# Interface edits in a minibinder against Salmonella YfjF

An arginine in a loop near the C-terminus marked the binding site on the UPF0125 protein YfjF of Salmonella typhimurium, presenting both its charged side chain and its backbone to a 90-residue minibinder. All structures and binding outcomes described here were computed, and experiments might show otherwise.

Target sequence: MPDKLVVEVAYALPEKQYLQRVTLEEGATVEEAIRASGLLELRTDIDLAKNKVGIYSRPVKLTDTVQDGDRVEIYRPLIADPKALRRQRAEKSAGR

Starting binder sequence: GLSEEELREYLALGEDPEYFQNMGDNFILVLKQYGADLKKMAKYVRKKGPKAARKKYEKYFKKMPKRFRKIIELNEEKLLKFLVEQVKKQ

A model of the two together, with the target as the first chain:
Amino acid sequence: MPDKLVVEVAYALPEKQYLQRVTLEEGATVEEAIRASGLLELRTDIDLAKNKVGIYSRPVKLTDTVQDGDRVEIYRPLIADPKALRRQRAEKSAGR
Amino acid sequence: GLSEEELREYLALGEDPEYFQNMGDNFILVLKQYGADLKKMAKYVRKKGPKAARKKYEKYFKKMPKRFRKIIELNEEKLLKFLVEQVKKQ
């Protein structure tokens, strides 16, 4: 039988925490774990081209492999308030 | 446990605002997994300070996965203050 890995995948927001458990083949990558978790379908705000990821608070690459018992973490960005950002741009233009 | 190089890396990560935010988010997730009363814990932190809170709630810190516990221990006071701020927003 091929070796199987059991990995958790977390997306922790202040208002809600997601934690999924996936079974993967040995050699599976961080990206494969995330896609298998179903979190991309649950949260359309996750964009793997932009969101950073880690394992137990240590940054990793999507191409890194996972080990049995790992918890892959999808990190939310520091997103500026869109209204504040728009106001900032308007003030910068006016201040020319 | 940690090598000198690993220690420096973890401390530097704790100073990065985006990385620290996410460390805090996952710290809260783990506390919730172990049934911590976050409001009561935050109240205690405000009244007695983070060092006293760390001692009072030691059982939750001991329950954390060993790999996660190492980075949490390097940032304990900041993470407990983060908890206070997150509870205030609710």
């Amino acid at each position: 039988m091929p070796d199987k890995l059991v990995v958790e995948v977390a997306y922790a927001l202040p208002e809600k925490q997601y934690l999924q458990r996936v079974t993967l083949e040995e050699g599976a990558t961080v990206e494969e774990a995330i896609r298998a978790s179903g979190l991309l379908e649950l949260r359309t705000d996750i964009d793997l081209a932009k969101n950073k990821v880690g394992i137990y608070s240590r940054p990793v690459k999507l191409t890194d492999t996972v080990q049995d018992g790992d918890r892959v973490e999808i990190y939310r960005p520091l997103i500026a308030d869109p209204k504040a950002l728009r106001r900032q741009r308007a003030e910068k233009s006016a201040g020319r | 446990g940690l090598s000198e190089e690993e220690l420096r890396e973890y401390l530097a990560l704790g100073e990065d605002p985006e990385y620290f935010q996410n460390m805090g988010d996952n710290f809260i997730l783990v506390l919730k997994q172990y049934g911590a009363d976050l409001k009561k814990m935050a109240k205690y932190v405000r009244k007695k300070g983070p060092k006293a809170a760390r001692k009072k709630y030691e059982k939750y810190f001991k329950k954390m996965p060993k790999r996660f516990r190492k980075i949490i221990e390097l940032n304990e006071e900041k993470l407990l203050k983060f908890l206070v701020e997150q509870v205030k927003k609710q």

The binder's second helix lay against this arginine, Arg76, and extended across target strands bearing Ala12, Gln17 and Arg71. Its first and fifth helices met the target loop from Tyr56 to Pro59. Each variant was compared with its parent sequence, the best design available at that point.

## The second helix and the target loops

The predicted grip of the N22L variant on the target loosened greatly. Binder Asn22, in the second helix, had rested against target Tyr75 and hydrogen-bonded to the Arg76 backbone. A leucine side chain cannot form that bond, which may explain why the variant could not be placed reliably on the target.

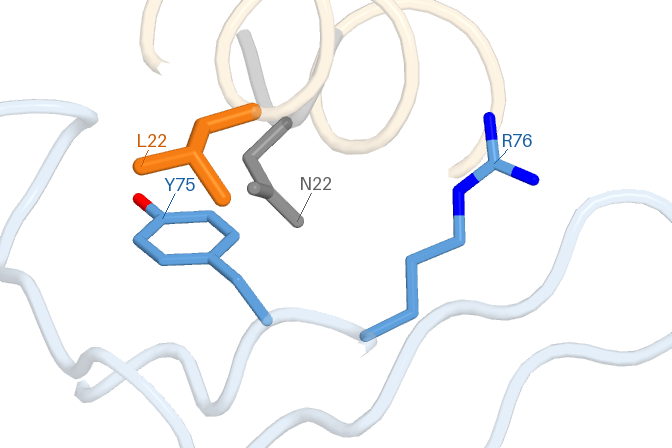
N22L beside target Tyr75 and Arg76, with the old side chain in gray, the new one in orange and target residues in blue. Each close-up shows one of several predicted models, with close polar atoms joined by dashes; the text goes by what most predictions agree on, which may be fewer bonds.

With N22Y, modelled binding also worsened sharply, and no dependable structure of the complex emerged. Tyrosine can form hydrogen bonds, but its hydroxyl sits at the end of a large ring, probably too far out to replace the short amide at the target backbone.

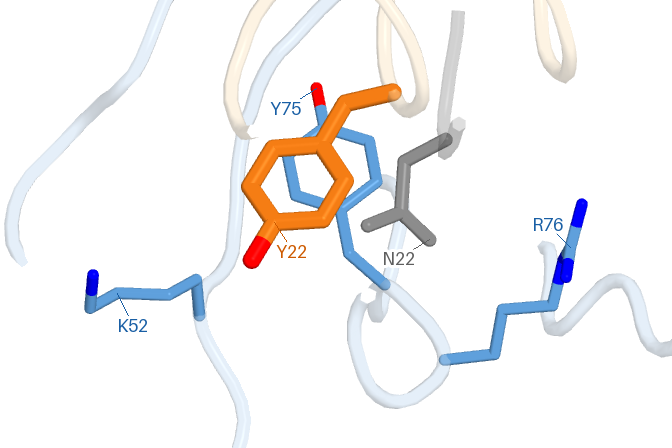
N22Y with target Lys52, Tyr75 and Arg76.

For the Q21R/D25L variant, predicted affinity declined. Binder Gln21 had hydrogen-bonded to target Arg76 and touched Leu78, while binder Asp25 had formed a salt bridge with Arg76 and touched Ala12. A new arginine might repel Arg76, but the bound arrangement was uncertain and the effects of the edits could not be separated.

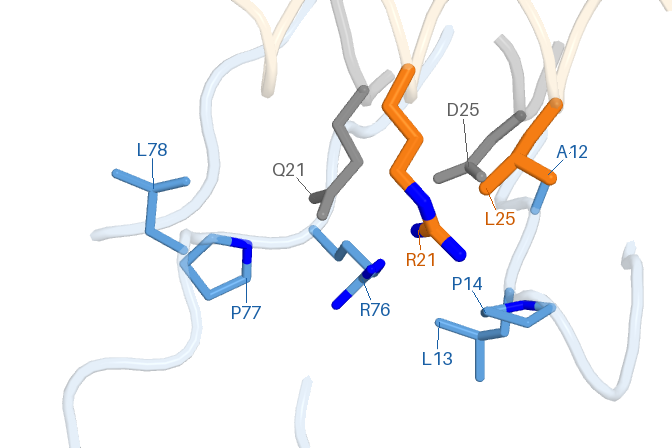
Q21R/D25L near target Ala12, Pro14, Arg76 and Leu78.

As far as computed binding went, M23H/L31D was highly detrimental. Binder Met23 had only grazed target Ser57, and Leu31 had made no lasting target contact, so the interface offered little explanation. Exchanging hydrophobic residues for polar ones may have disturbed the binder's own packing, though no reliable complex was available to check this.

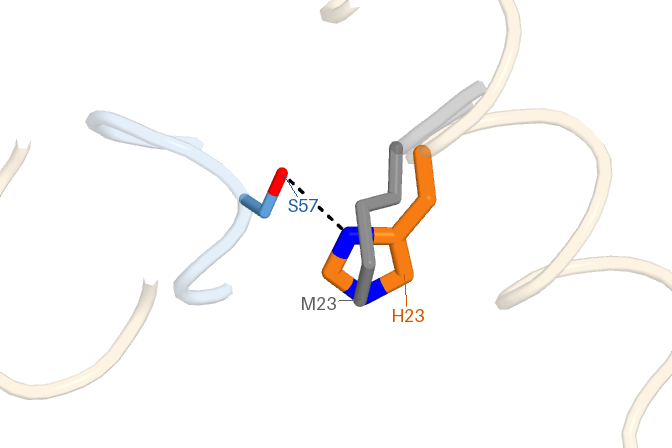
M23H beside target Ser57.

## The surface around target Ala12

When introduced into the binder, D25F was predicted to impair binding. It removed the aspartate that had met target Ala12 and Arg76, and the binder's position became unclear. A rigid aromatic ring may have been the wrong shape for this space.

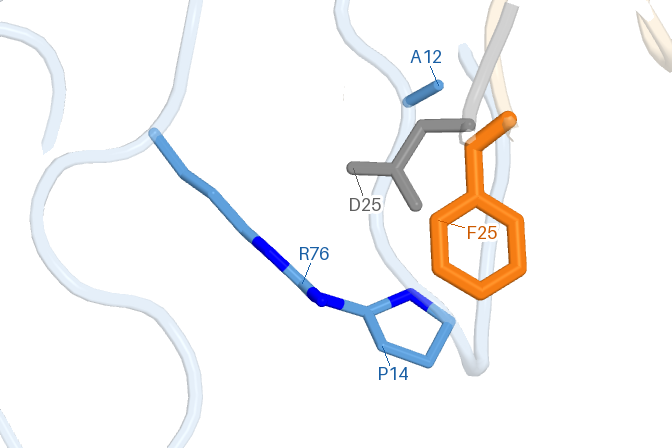
D25F with target Ala12, Pro14 and Arg76.

The L29E variant, built from the same parent sequence, was predicted to be much the weaker binder. Binder Leu29 had nestled against target Ala12 and Gln17. No trustworthy placement was found for the variant, plausibly because covering this surface with a carboxylate would strip water from a charge without compensation.

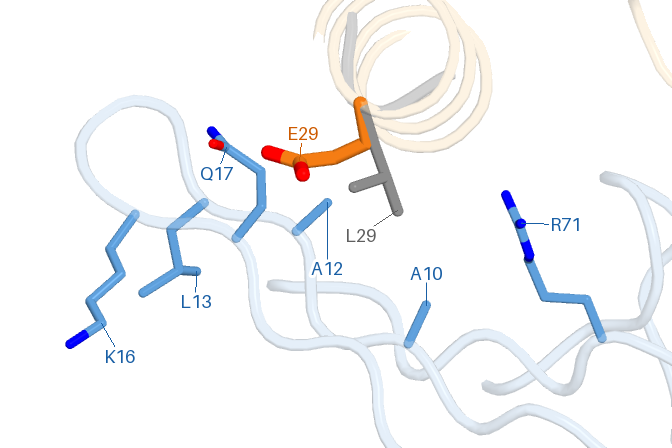
L29E, with the variant laid onto the earlier design's pose, near target Ala10, Ala12, Gln17 and Arg71.

The modelled grip of the D25N variant neither tightened nor loosened appreciably. Binder Asn25 gave up the salt bridge to target Arg76, stayed against Ala12, hydrogen-bonded to the Ala12 backbone and reached Pro14. Binder Gln21 and Arg67 lost packing against target Arg76 and Tyr56, respectively. The salt bridge thus appeared replaceable, but the starting design remained the parent sequence.

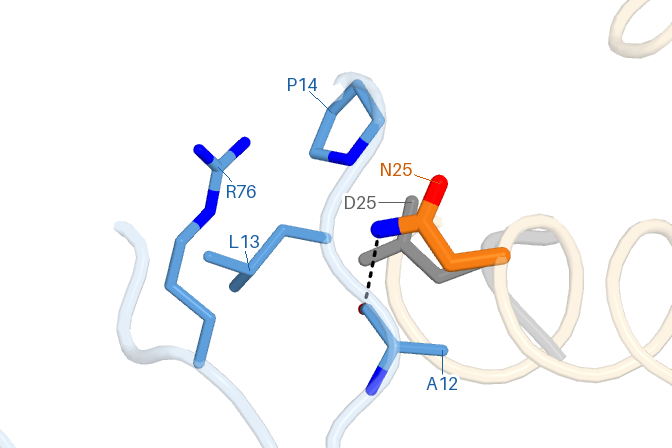
D25N among target Ala12, Leu13, Pro14 and Arg76.

## The surface around target Lys52 and Tyr75

With E18Y, predicted binding improved greatly. Binder Glu18, early in the second helix, had formed a salt bridge with target Lys52 and touched Leu78. Tyrosine packed against both and hydrogen-bonded to the Arg76 backbone. Its ring probably suited the hydrocarbon portions of lysine and leucine better than a carboxylate did. Elsewhere, binder Glu6 paired with target Arg58, and binder Met23 settled against target Ser57. E18Y was carried forward.

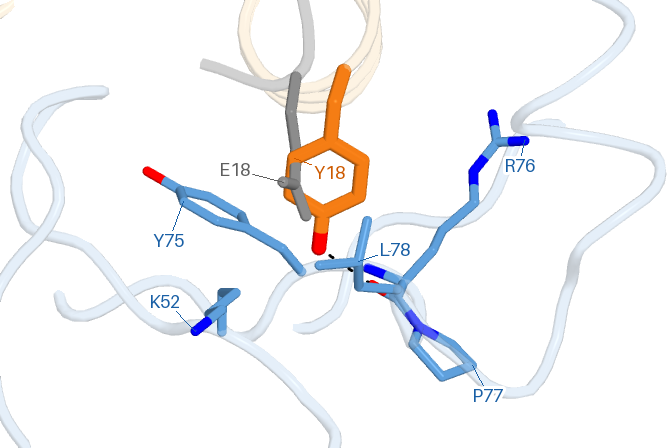
E18Y with target Lys52, Tyr75, Arg76, Pro77 and Leu78.

For the N22F variant of this new parent sequence, computed affinity declined steeply, and the model settled on no convincing complex. Phenylalanine could not supply the bond from binder Asn22 to the target Arg76 backbone. Together with the leucine and tyrosine results, this suggested a need for a compact polar side chain beside target Tyr75.

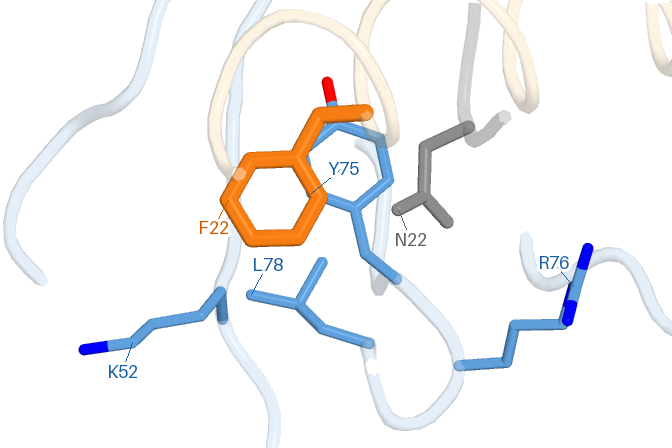
N22F near target Lys52, Tyr75, Arg76 and Leu78.

## The target strands and adjoining loops

For predicted binding, L29N was strongly detrimental. It removed the leucine that had covered target Ala12 and Gln17, leaving the binding geometry unresolved. Because neutral asparagine fared poorly, as glutamate had, loss of hydrophobic surface seemed a likelier common cause than charge alone.

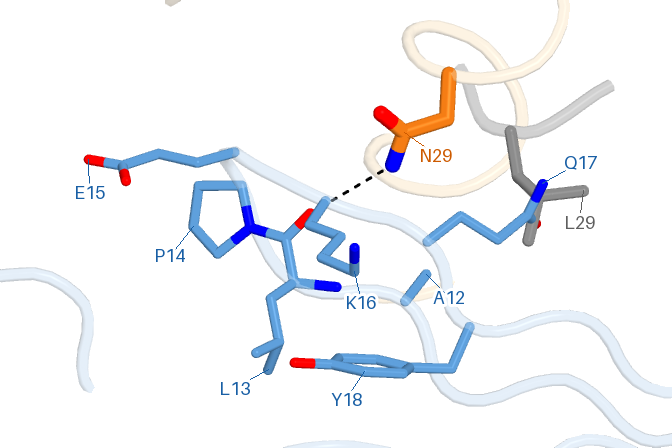
L29N beside the target segment from Ala12 to Tyr18.

When introduced together, L29F/F68Y improved modelled binding. Binder Phe29 kept the contacts with target Ala12 and Gln17 and extended to target Ala10, Tyr18 and Leu19. In the fifth helix, binder Tyr68 leaned on target Tyr56 as phenylalanine had, while the recently gained contacts of binder Glu6 and Met23 disappeared. Broader coverage of the strands was a plausible explanation, although neither edit was tested alone. Both entered the parent sequence.

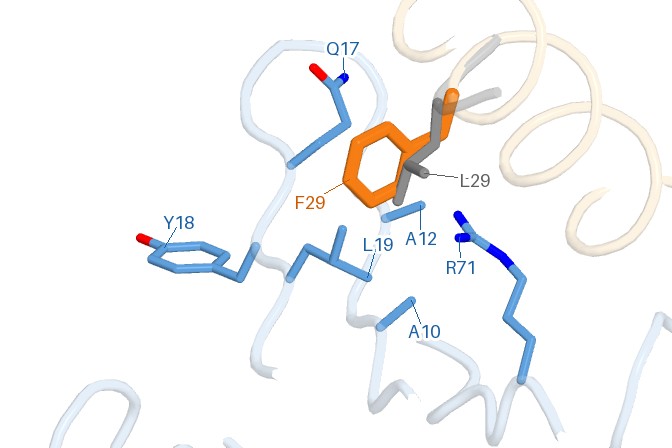
L29F among target Ala10, Ala12, Gln17, Tyr18 and Leu19.

The V30E variant, built from that sequence, was predicted to be the weaker binder. Binder Val30 had packed against target Arg71, and glutamate formed a salt bridge there instead. Binder Tyr68 gained contact with target Glu73, and binder Tyr18 moved its hydrogen bond to the target Lys52 backbone, but binder Phe29 withdrew from target Ala10 and Tyr18. The new charge pair apparently did not repay the lost packing and the cost of dehydrating glutamate.

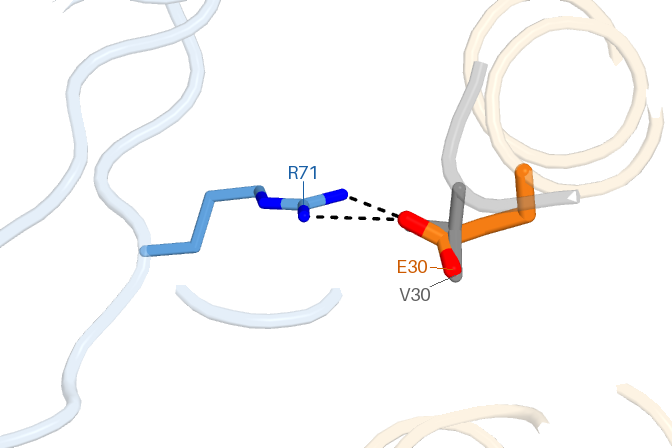
V30E beside target Arg71.

The predicted grip of the D25L variant tightened. Binder Leu25 traded the salt bridge for packing across target Ala12, Leu13, Pro14 and Arg76, a largely nonpolar patch likely to suit an aliphatic side chain. The hydrogen bond from binder Tyr18 shifted from the target Arg76 backbone to that of Lys52, binder Tyr68 reached target Ser57, and binder Gln21 lost its packing against Arg76. D25L was retained. Its earlier showing alongside Q21R could have reflected either that partner edit or the different parent sequence.

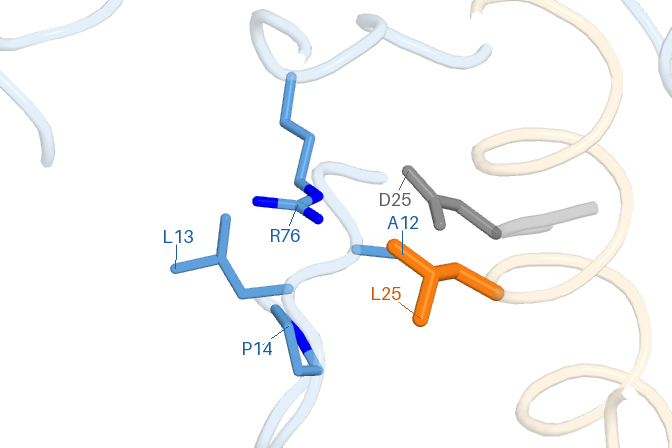
D25L with target Ala12, Leu13, Pro14 and Arg76.

With L25Y/Y68Q, computed binding worsened markedly. Binder Tyr25 kept most of leucine's contacts but missed target Leu13. Binder Gln68 stayed against target Tyr56 and hydrogen-bonded to Ser57 and Arg71. Meanwhile, binder Phe29 lost target Ala12, and binder Val30 and Gln33 lost their interactions with Arg71. The edits may together have unseated the second helix from the strands despite the added hydrogen bonds.

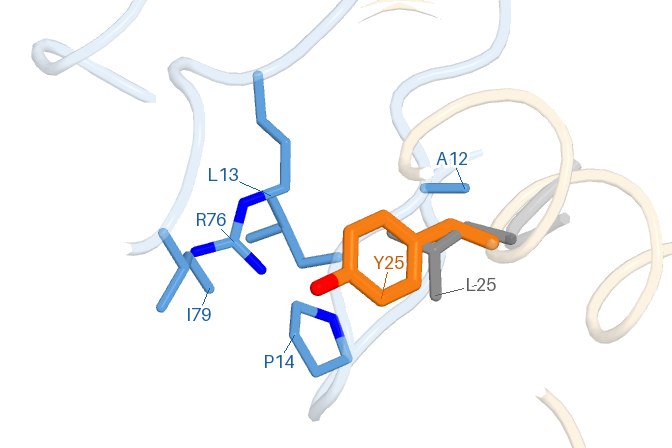
L25Y near target Ala12, Leu13, Pro14 and Arg76.

## The fifth helix and the other contacting helices

For the I71L variant, predicted affinity declined sharply. Binder Ile71 had lain against target Ser57 and Arg58, whereas leucine reached only Ser57. These side chains differ in branching but not in size, so shape probably mattered, although the small contact change only partly explained so large an effect.

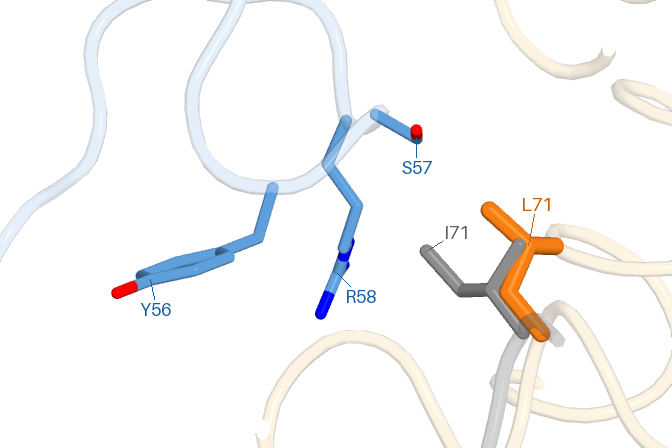
I71L beside target Tyr56, Ser57 and Arg58.

As far as modelled binding went, E9S/Y68V was severely detrimental. Binder Glu9, in the first helix, had formed a salt bridge with target Arg58, and binder Tyr68 had covered target Tyr56 and Ser57. Serine lacks the charge and valine the reach for those roles. The complex could not be modelled with confidence, and either edit might have been responsible.

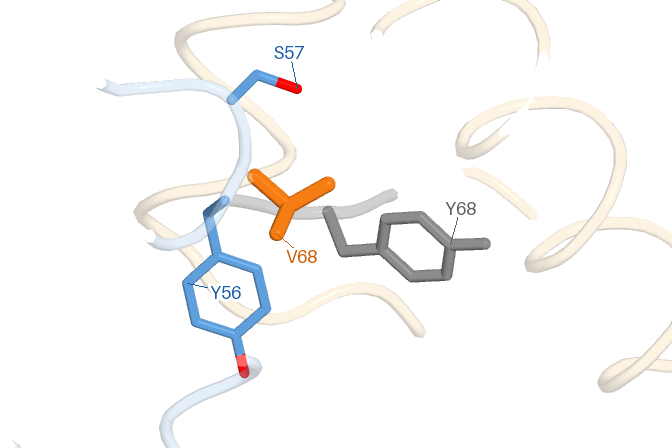
Y68V with target Tyr56 and Ser57.

When introduced into the parent sequence, L25E/Y68F greatly impaired predicted binding and left the binder's placement in doubt. Glutamate put a charge where binder Leu25 had covered target Ala12, Leu13 and Pro14, while phenylalanine removed the hydroxyl from the ring beside target Tyr56 and Ser57. Lost nonpolar packing may have contributed, but earlier designs had accommodated Asp25 with Phe68, so the cause remained uncertain.

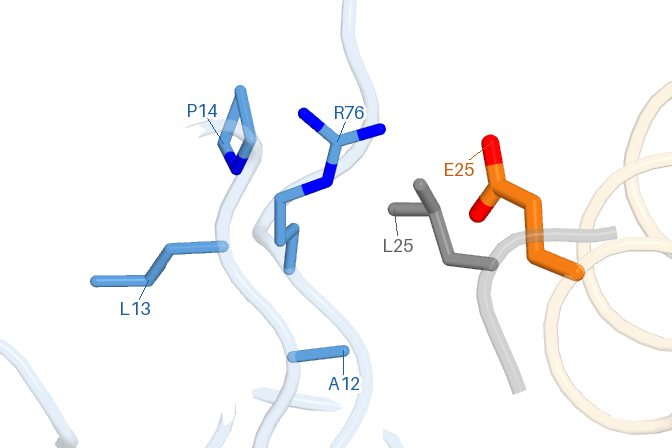
L25E among target Ala12, Leu13, Pro14 and Arg76.

## The surface around target Arg71

The V30L/D37P variant was predicted to bind about as strongly as the parent sequence. Binder Leu30 only brushed target Arg71, where valine had packed, and binder loop position 37 had no stable target contact before or after. Binder Tyr68 exchanged target Ser57 for Arg71 and Glu73, binder Lys32 gained target Gln17, and binder Ile71 lost target Arg58. These shifts apparently balanced, and neither edit was kept.

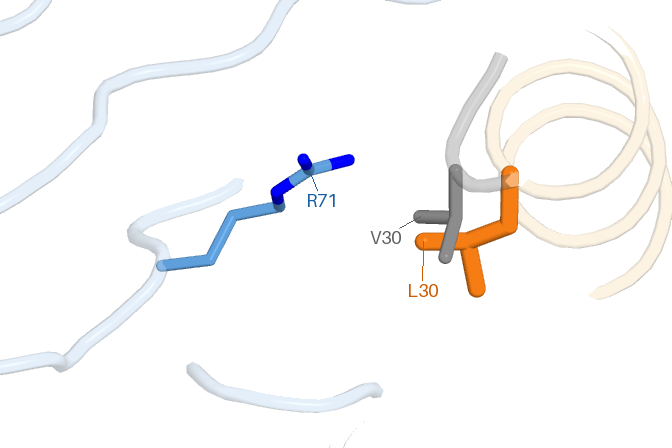
V30L beside target Arg71.

The computed grip of the Q33M variant loosened substantially. Binder Gln33 had hydrogen-bonded to target Glu8 and Arg71 while resting against Leu19. Methionine lost those bonds and scarcely reached Leu19, and binder Val30, Arg67 and Tyr68 also lost packing contacts. An amide both donates and accepts hydrogen bonds, which probably let glutamine secure this part of the helix between oppositely charged target residues.

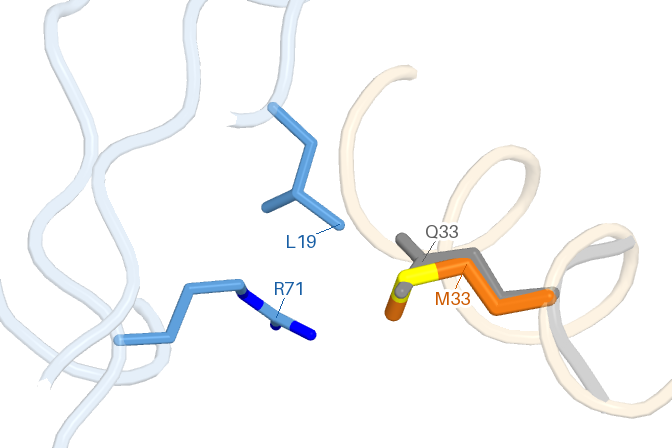
Q33M, with the old binder laid onto the new pose, near target Leu19 and Arg71.

## The whole interface

The best design carried E18Y/D25L/L29F/F68Y. It was predicted to bind far better than the starting design, and its interface was modelled with confidence.

Final binder sequence: GLSEEELREYLALGEDPYYFQNMGLNFIFVLKQYGADLKKMAKYVRKKGPKAARKKYEKYFKKMPKRYRKIIELNEEKLLKFLVEQVKKQ

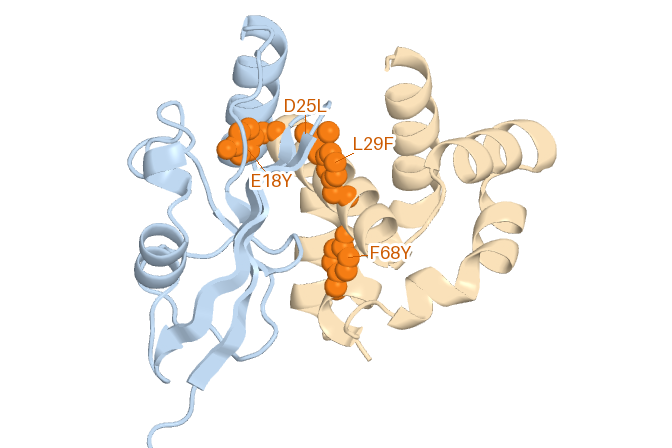
The final complex, with the target in pale blue, the binder in pale orange and side chains that differ from the start as orange spheres.

The predictions favored a second helix with well-fitted packing residues: tyrosine at binder position 18 against target Lys52 and Leu78, leucine at 25 over target Ala12, Leu13 and Pro14, and a large hydrophobic residue at 29 against target Ala12 and Gln17. They also favored keeping amides where specific hydrogen bonds formed, with binder Asn22 at the target Arg76 backbone and binder Gln33 between target Glu8 and Arg71. Against the target loop from Tyr56 to Arg58, they preferred binder Ile71. Support for an aromatic residue at binder position 68, for Glu9 and Gln21, and for phenylalanine over leucine at 29 came only from paired edits.

The predictions disfavored hydrophobic or aromatic replacements at binder position 22, aromatic rings at 25, polar residues at 29, glutamate at 30, methionine at 33 and leucine at 71. Overall, they favored close nonpolar packing around preserved amide hydrogen bonds over salt bridges from the second helix.